Side-chain swaps in a nanobody against a Paenibacillus DNA-binding protein

The target is a DNA-binding protein from Paenibacillus, or possibly one domain of it. The site considered here is formed by helices and their adjoining loops, and it mixes hydrophobic side chains with polar and charged ones. Every structure and binding outcome described below is computed rather than measured.

Target sequence: MSTELDTYTEENQVNNSTYIDEMVKALEAYPPLLDVKHIMEILMVGENVAYQEMKSGKFPVMKVGKLMRVAKPFFAKYIIESSCGTE

The binder is a 117-residue nanobody that starts as: QVQLVESGGGLVQPGGSLRLSCAASRSLSSMVTVGWYRQAPGKERESVASHIFPNNTLYADSVKGRFTISRDNAKNTVYLQMNSLKPEDTAVYYCTTPDLPGREHSWGQGTQVTVSS

The predicted pose of the binder on its target:
């Protein structure tokens, strides 16, 4: 593995931290715990896709009965970190 | 207050391609998410693809591998590249962005895509 790849990864992590802060600020109108309707709005997807994302294991989801919640900073982190790769 | 104008629709044969454009009146960098919806006659409007700041993309299962959404902040434009088009892709296509939690989308005129032999 080359030094350039390691440097690129580190620079992306620094940029991600800045982007994560910007994302949380951009979502300040949303509550601290996001439900499936919030995910549908933020991602602009239908209910089935939003549930698929929340069940995916890609970010921490709390279950209270039938309800699924994600803390806004974890969701923001997931969005930003997913964007810095090939995903 | 954001104005999004769709263009690029048309009539195309099955297997063909089209590229839709969504021109924004304000900087795209201020929009967390911009997405495409479509509505076929007699059906409900459904999400097609979305681009989430900075580079996350999501697609409906029915278009995965065929459609590609991209965002060009320099041109203030979001694109939907549609390949391998099928008759079931026939619809009016709309682009939009969420404004505030719980607020309904503001829909423009859309752009008609018709896939027929």
């Amino acid at each position: 593995m080359s030094t350039e790849l390691d440097t690129y990864t580190e620079e992306n992590q620094v940029n991600n931290s800045t982007y994560i802060d910007e994302m949380v600020k951009a979502l300040e109108a949303y509550p601290p715990l996001l439900d499936v309707k919030h995910i549908m709005e933020i991602l602009m997807v239908g209910e089935n896709v939003a549930y698929q994302e929340m069940k995916s294991g890609k970010f921490p989801v709390m279950k209270v009965g039938k309800l699924m919640r994600v803390a806004k900073p974890f969701f923001a982190k997931y969005i930003i970190e997913s964007s810095c790769g090939t995903e | 207050q954001v104005q999004l104008v769709e263009s690029g629709g048309g009539l195309v044969q099955p297997g063909g391609s089209l590229r839709l454009s969504c021109a924004a009146s304000r900087s795209l960098s201020s929009m967390v998410t911009v997405g495409w919806y479509r509505q076929a006659p007699g059906k409900e409007r459904e999400s097609v693809a979305s681009h989430i700041f900075p580079n996350n993309t999501l697609y409906a299962d029915s278009v995965k591998g065929r459609f590609t959404i991209s965002r060009d902040n320099a041109k203030n434009t979001v694109y939907l590249q549609m390949n391998s088009l099928k008759p079931e892709d026939t619809a009016v296509y709309y682009c939009t962005t969420p404004d505030l939690p719980g607020r309904e989308h503001s829909w423009g005129q859309g752009t008609q895509v018709t896939v027929s032999s």

Numbering runs sequentially along each chain and follows no antibody scheme. In the starting model, CDR1 meets target M23, I42 and M44, CDR2 lies against target L43, V45, I79, I80 and S83, and CDR3 reaches target A29, Y30, E41 and M44. Each variant makes one or two swaps in the reference, meaning the best binder so far, and is compared with it.

N55K is likely, by prediction, to be neutral for binding relative to the starting reference. Binder N55 in CDR2 makes a backbone hydrogen bond to target S83, whereas the lysine finds no lasting partner. That bond therefore appears dispensable, and the reference stays as it is.

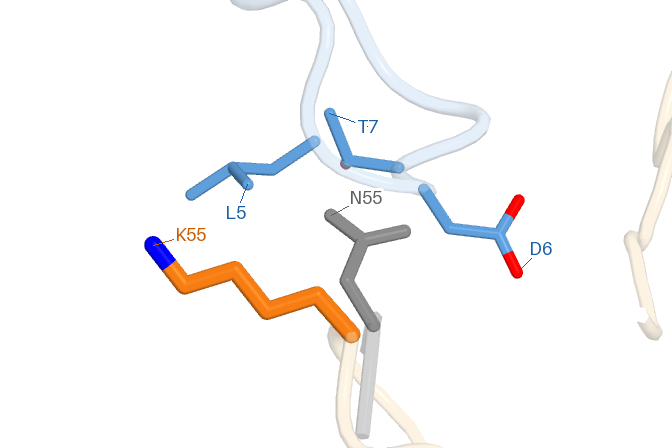
N55K near target L5, D6 and T7, with the old binder laid onto the new pose, the old side chain gray, the new one orange and target residues blue. The close-ups each come from a single predicted structure, whose polar contacts are dashed; the discussion ignores those that don't recur across predictions.

With V32L+T97M, predicted binding holds steady. In CDR1, the longer leucine keeps the valine's contact with target M23 and extends to L27, while position 97 in CDR3 only grazes target M44 before and after. The pose shifts, bringing binder L58 against target E53 and binder D61 into a hydrogen bond with target Q52, but breaking the backbone bond from binder G102 to target E41. Gains and losses may cancel, and the pair is not adopted.

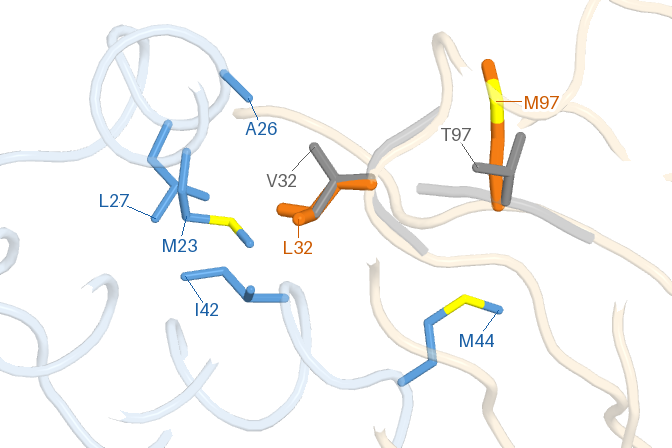
V32L+T97M with target M23, A26, L27, I42 and M44.

In silico, N56D should lower affinity for the target. The CDR2 asparagine lightly touches target I79, S82 and S83, and the aspartate variant cannot be placed with confidence. A negative charge may be unwelcome near the carbonyls at this helix end, although there are no reliable new contacts to confirm it. The asparagine stays.

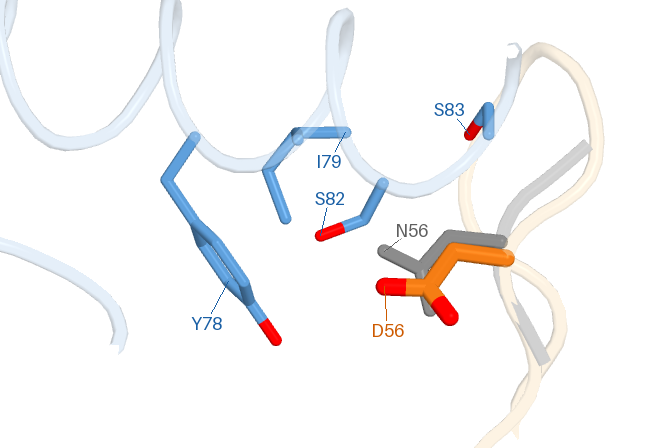
N56D beside target Y78, I79, S82 and S83.

Once P98L is in the sequence, affinity is expected to be much higher. The CDR3 proline rests on target M44, yet the leucine only brushes Y30, E41, I42 and M44. The pose shifts around it: binder L100 gains target A26, binder P101 moves from target A29 and Y30 to A26 and E28, and binder G102 loses its bond to target E41. Since proline restricts the backbone, the benefit plausibly comes from letting the loop settle differently. This variant becomes the reference.

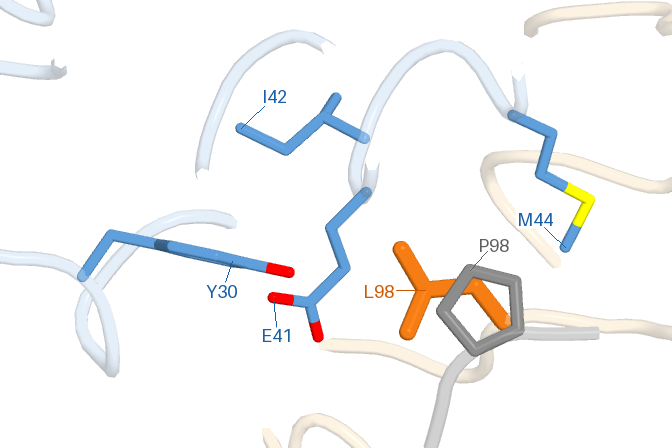
P98L with target Y30, E41, I42 and M44, the old binder laid onto the new pose.

Relative to the new reference, R103H is predicted to be strongly detrimental to binding. The CDR3 arginine lies against target A29, Y30 and E41 and forms a salt bridge with E41. Histidine, shorter and mostly uncharged, keeps only A29 and Y30, and binder H105 also loses its hydrogen bond and packing with target E41. This glutamate seems to be an important anchor, and the arginine is retained.

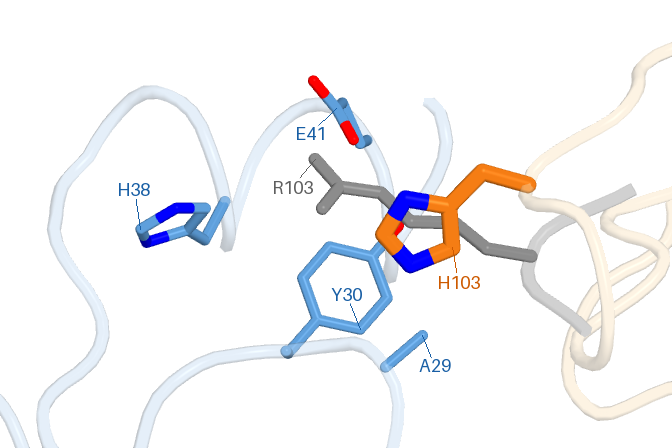
R103H with target A29, Y30, H38 and E41.

With S29Y, modelled binding weakens. The CDR1 serine skims target D6, while the bulky tyrosine makes no stable contact. The hydrogen bond from binder H105 to target E41 disappears, which may contribute, but the local contacts do not explain the decline. The swap is dropped.

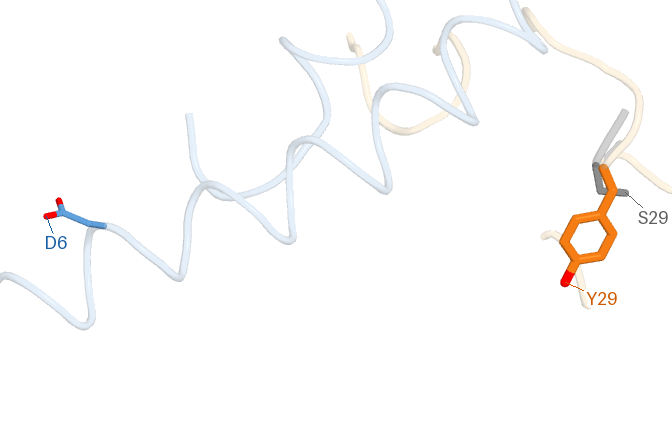
S29Y near target D6.

In silico, N55V+N56D should lower affinity sharply. Binder position 55 is marginal with either side chain. Binder N56, however, now donates hydrogen bonds to the backbone of target I79 and S83, which a charged aspartate side chain cannot do, and D56 bonds to target Y78 instead. Binder F53 and P54 also leave target I80, and binder H105 loses its bond to target E41. The earlier result for N56D casts suspicion on the aspartate, though the valine may add to the damage. Neither is kept.

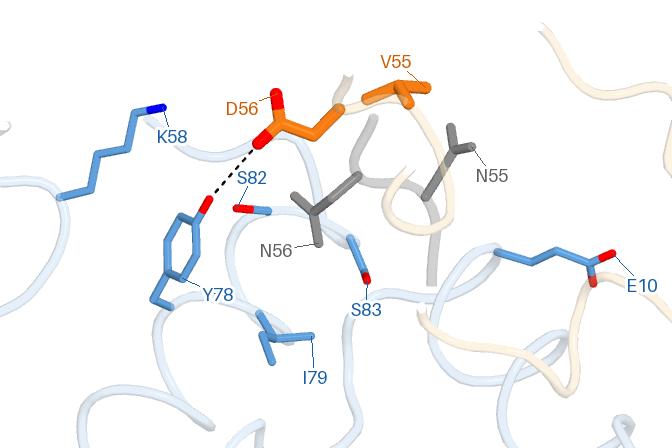
N55V+N56D with target E10, K58, Y78, I79, S82 and S83.

Once V34I+L58N is in place, computed affinity is lower. Position 34 in CDR1 hardly reaches target M44 either way. In CDR2, L58 spans target L43, V45 and E53, but the polar asparagine holds only V45, and binder S50 no longer rests against target M44. Reduced cover of this hydrophobic patch is a reasonable explanation, although the two swaps are not separated. The reference is unchanged.

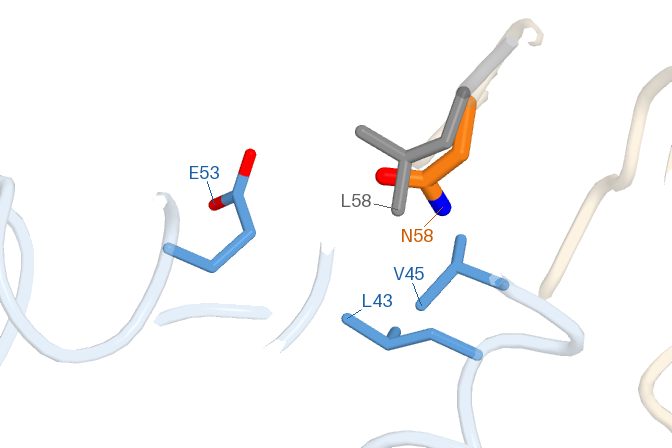
L58N with target L43, V45 and E53.

L100H is likely, in the model, to be detrimental to binding. The CDR3 leucine sits on target A26, and histidine keeps that contact while adding target T3 and L5. Meanwhile binder P101 loses target A26 and binder H105 lets go of target E41. The wider reach apparently fails to repay the disturbance to the loop, so the leucine remains.

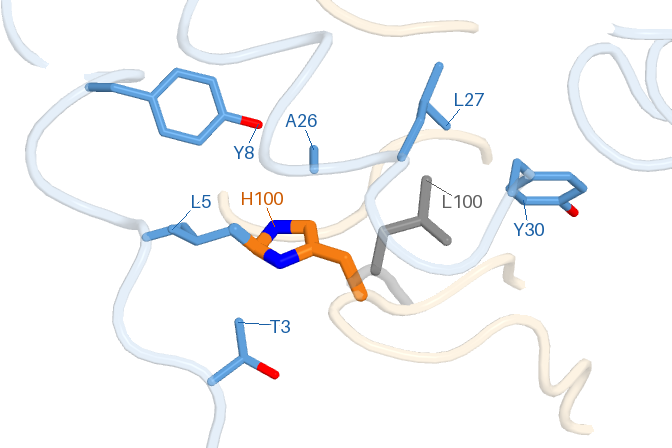
L100H among target T3, L5, Y8, A26, L27 and Y30.

With L100F, binding is predicted to weaken. Phenylalanine preserves both hydrophobic character and the contact with target A26, yet binder H105 again separates from target E41. The two swaps at this position suggest that a rigid ring suits the loop less well than leucine, which is kept.

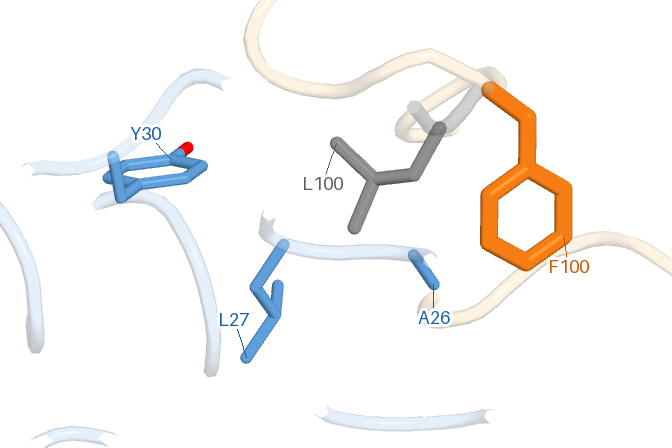
L100F with target A26, L27 and Y30.

In silico, V32L+N56R should raise affinity for the target. Binder L32 contacts target M23 just as the valine does. At binder position 56, arginine trades the asparagine's bonds to target I79 and S83 for a salt bridge with E53, hydrogen bonds to the backbone and side chain of Y78, and packing against Y78 and S82. These seem to outweigh the nearby positive charge of target K58 and the loss of contact between binder F53 and target I80. The contacts point to the arginine, but no variant tests it alone. Both swaps enter the reference alongside P98L.

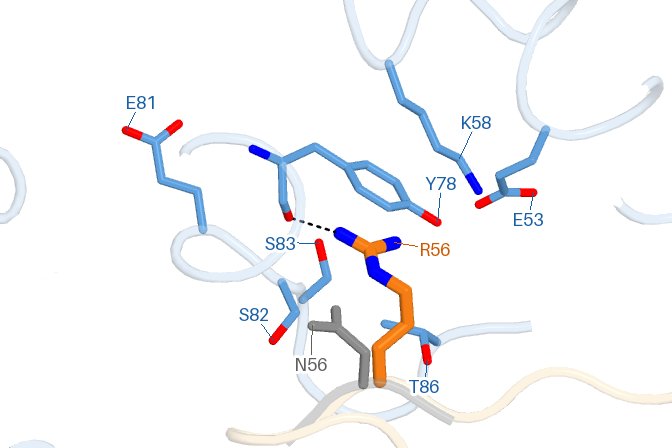
N56R with target E53, K58, Y78, S82 and S83.

Once G35L+F53V is introduced, affinity is expected to be far lower. In the reference, G35 of CDR1 lies at the edge of contact with target M44, and F53 of CDR2 leans on target L5. The variant yields no trustworthy binding geometry. Crowding where glycine had no side chain and loss of the aromatic ring are both possible causes, and the pair is discarded.

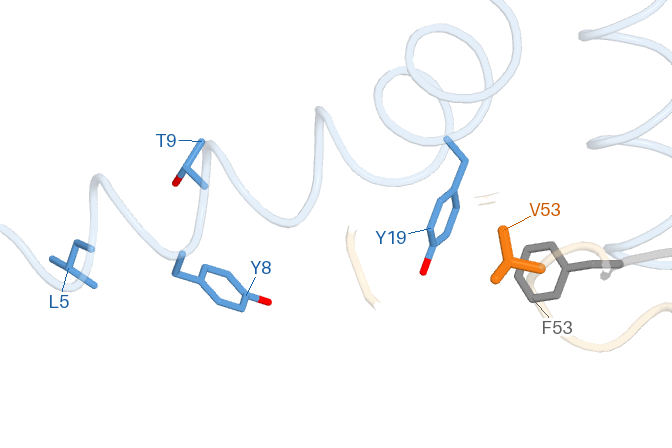
F53V near target L5, Y8, T9 and Y19.

Relative to the reference, G35Y+R56L is predicted to be highly detrimental to binding. The tyrosine lies against target M44, which the glycine scarcely reaches, but binder S50 and T96 lose their packing there and binder S47 loses target V45. Binder L56 contacts target Y78 and I79 and makes a backbone bond to S83, but cannot replace the arginine's salt bridge to target E53 or its hydrogen bonds to Y78. Either swap could be responsible, and neither is carried forward.

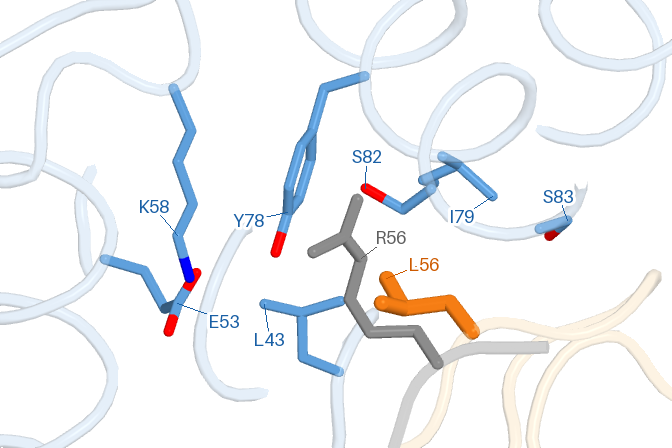
R56L with target L43, E53, K58, Y78, I79, S82 and S83.

With L58G, computed binding weakens greatly. Removing this CDR2 side chain abolishes its packing against target L43 and V45. Binder S50 also loses target M44, and binder R56 loses its bond to the backbone of target Y78. New contacts from binder F53 and P54 to target Y19 evidently do not compensate. In line with the variant containing L58N, this single swap supports a need for hydrophobic bulk here, and L58 stays.

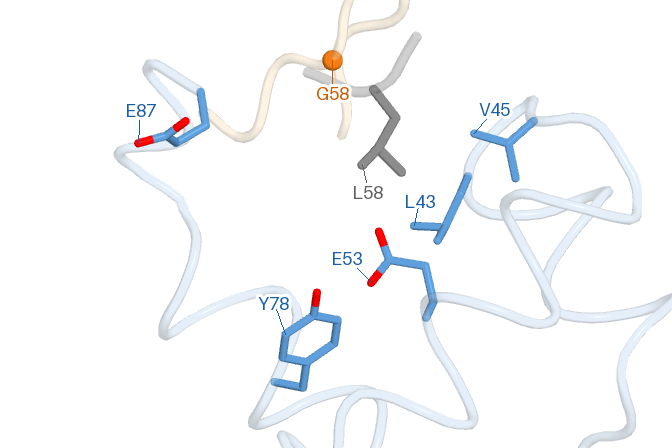
L58G with target L43, V45, E53, Y78 and E87.

In silico, S29R+L32S should lower affinity. Binder position 29 has no persistent partner as either serine or arginine, while the small, polar S32 gives up the leucine's hold on target M23. Binder M31 moves onto target E22, M23 and A26, but binder R56 loses part of its grip on target Y78. The missing leucine contact is a plausible cause, though an effect of R29 cannot be excluded. The pair is set aside.

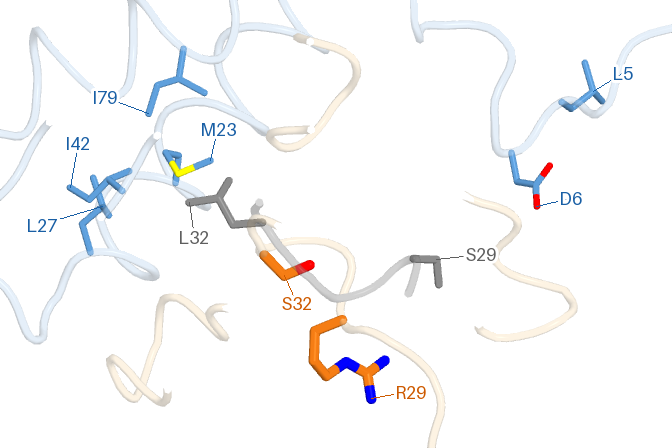
S29R+L32S with target L5, D6, M23, L27, I42 and I79.

Once S30A is in the sequence, predicted affinity is essentially unchanged. Neither serine nor alanine at this CDR1 position engages the target consistently, so the hydroxyl probably contributes little. The reference keeps its serine.

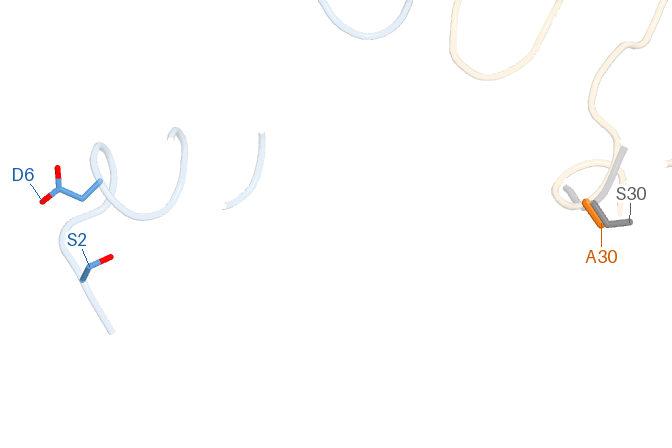
S30A near target S2 and D6.

The best design overall is V32L+N56R+P98L, which has a confidently modelled interface and is predicted to bind far better than the starting nanobody. Its sequence is: QVQLVESGGGLVQPGGSLRLSCAASRSLSSMLTVGWYRQAPGKERESVASHIFPNRTLYADSVKGRFTISRDNAKNTVYLQMNSLKPEDTAVYYCTTLDLPGREHSWGQGTQVTVSS

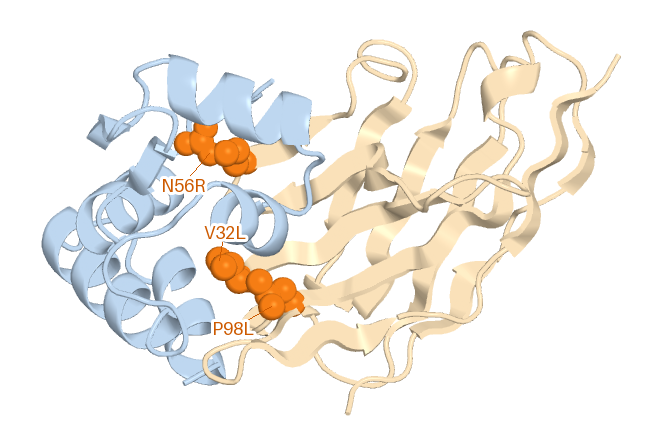
The final complex, with the target pale blue, the binder pale orange and the side chains of V32L+N56R+P98L as orange spheres.

The predictions favor a binder that covers the target's hydrophobic stretch from I42 to V45 while hydrogen bonding to its backbone. Binder T33, S47 and S50 supply those bonds, binder Y37 and T96 lie against target M44, and a hydrophobic side chain such as leucine at binder position 58 covers target L43 and V45. Nearby, the favored binder residues are valine or leucine at 32 against target M23, leucine at 100 against target A26, and leucine in place of proline at 98. Two target glutamates appear to serve as polar anchors, with E41 engaged by binder R103 and H105, and E53 by binder R56, which also bonds to target Y78.

In the binder, the predictions disfavor aspartate at 56, histidine at 103, rings at 100, tyrosine at 29 and removal of the side chain at 58. Less certainly, because the evidence comes from paired swaps, they also argue against bulk at 35, a smaller residue at 53, leucine at 56 and polar residues at 32 or 58.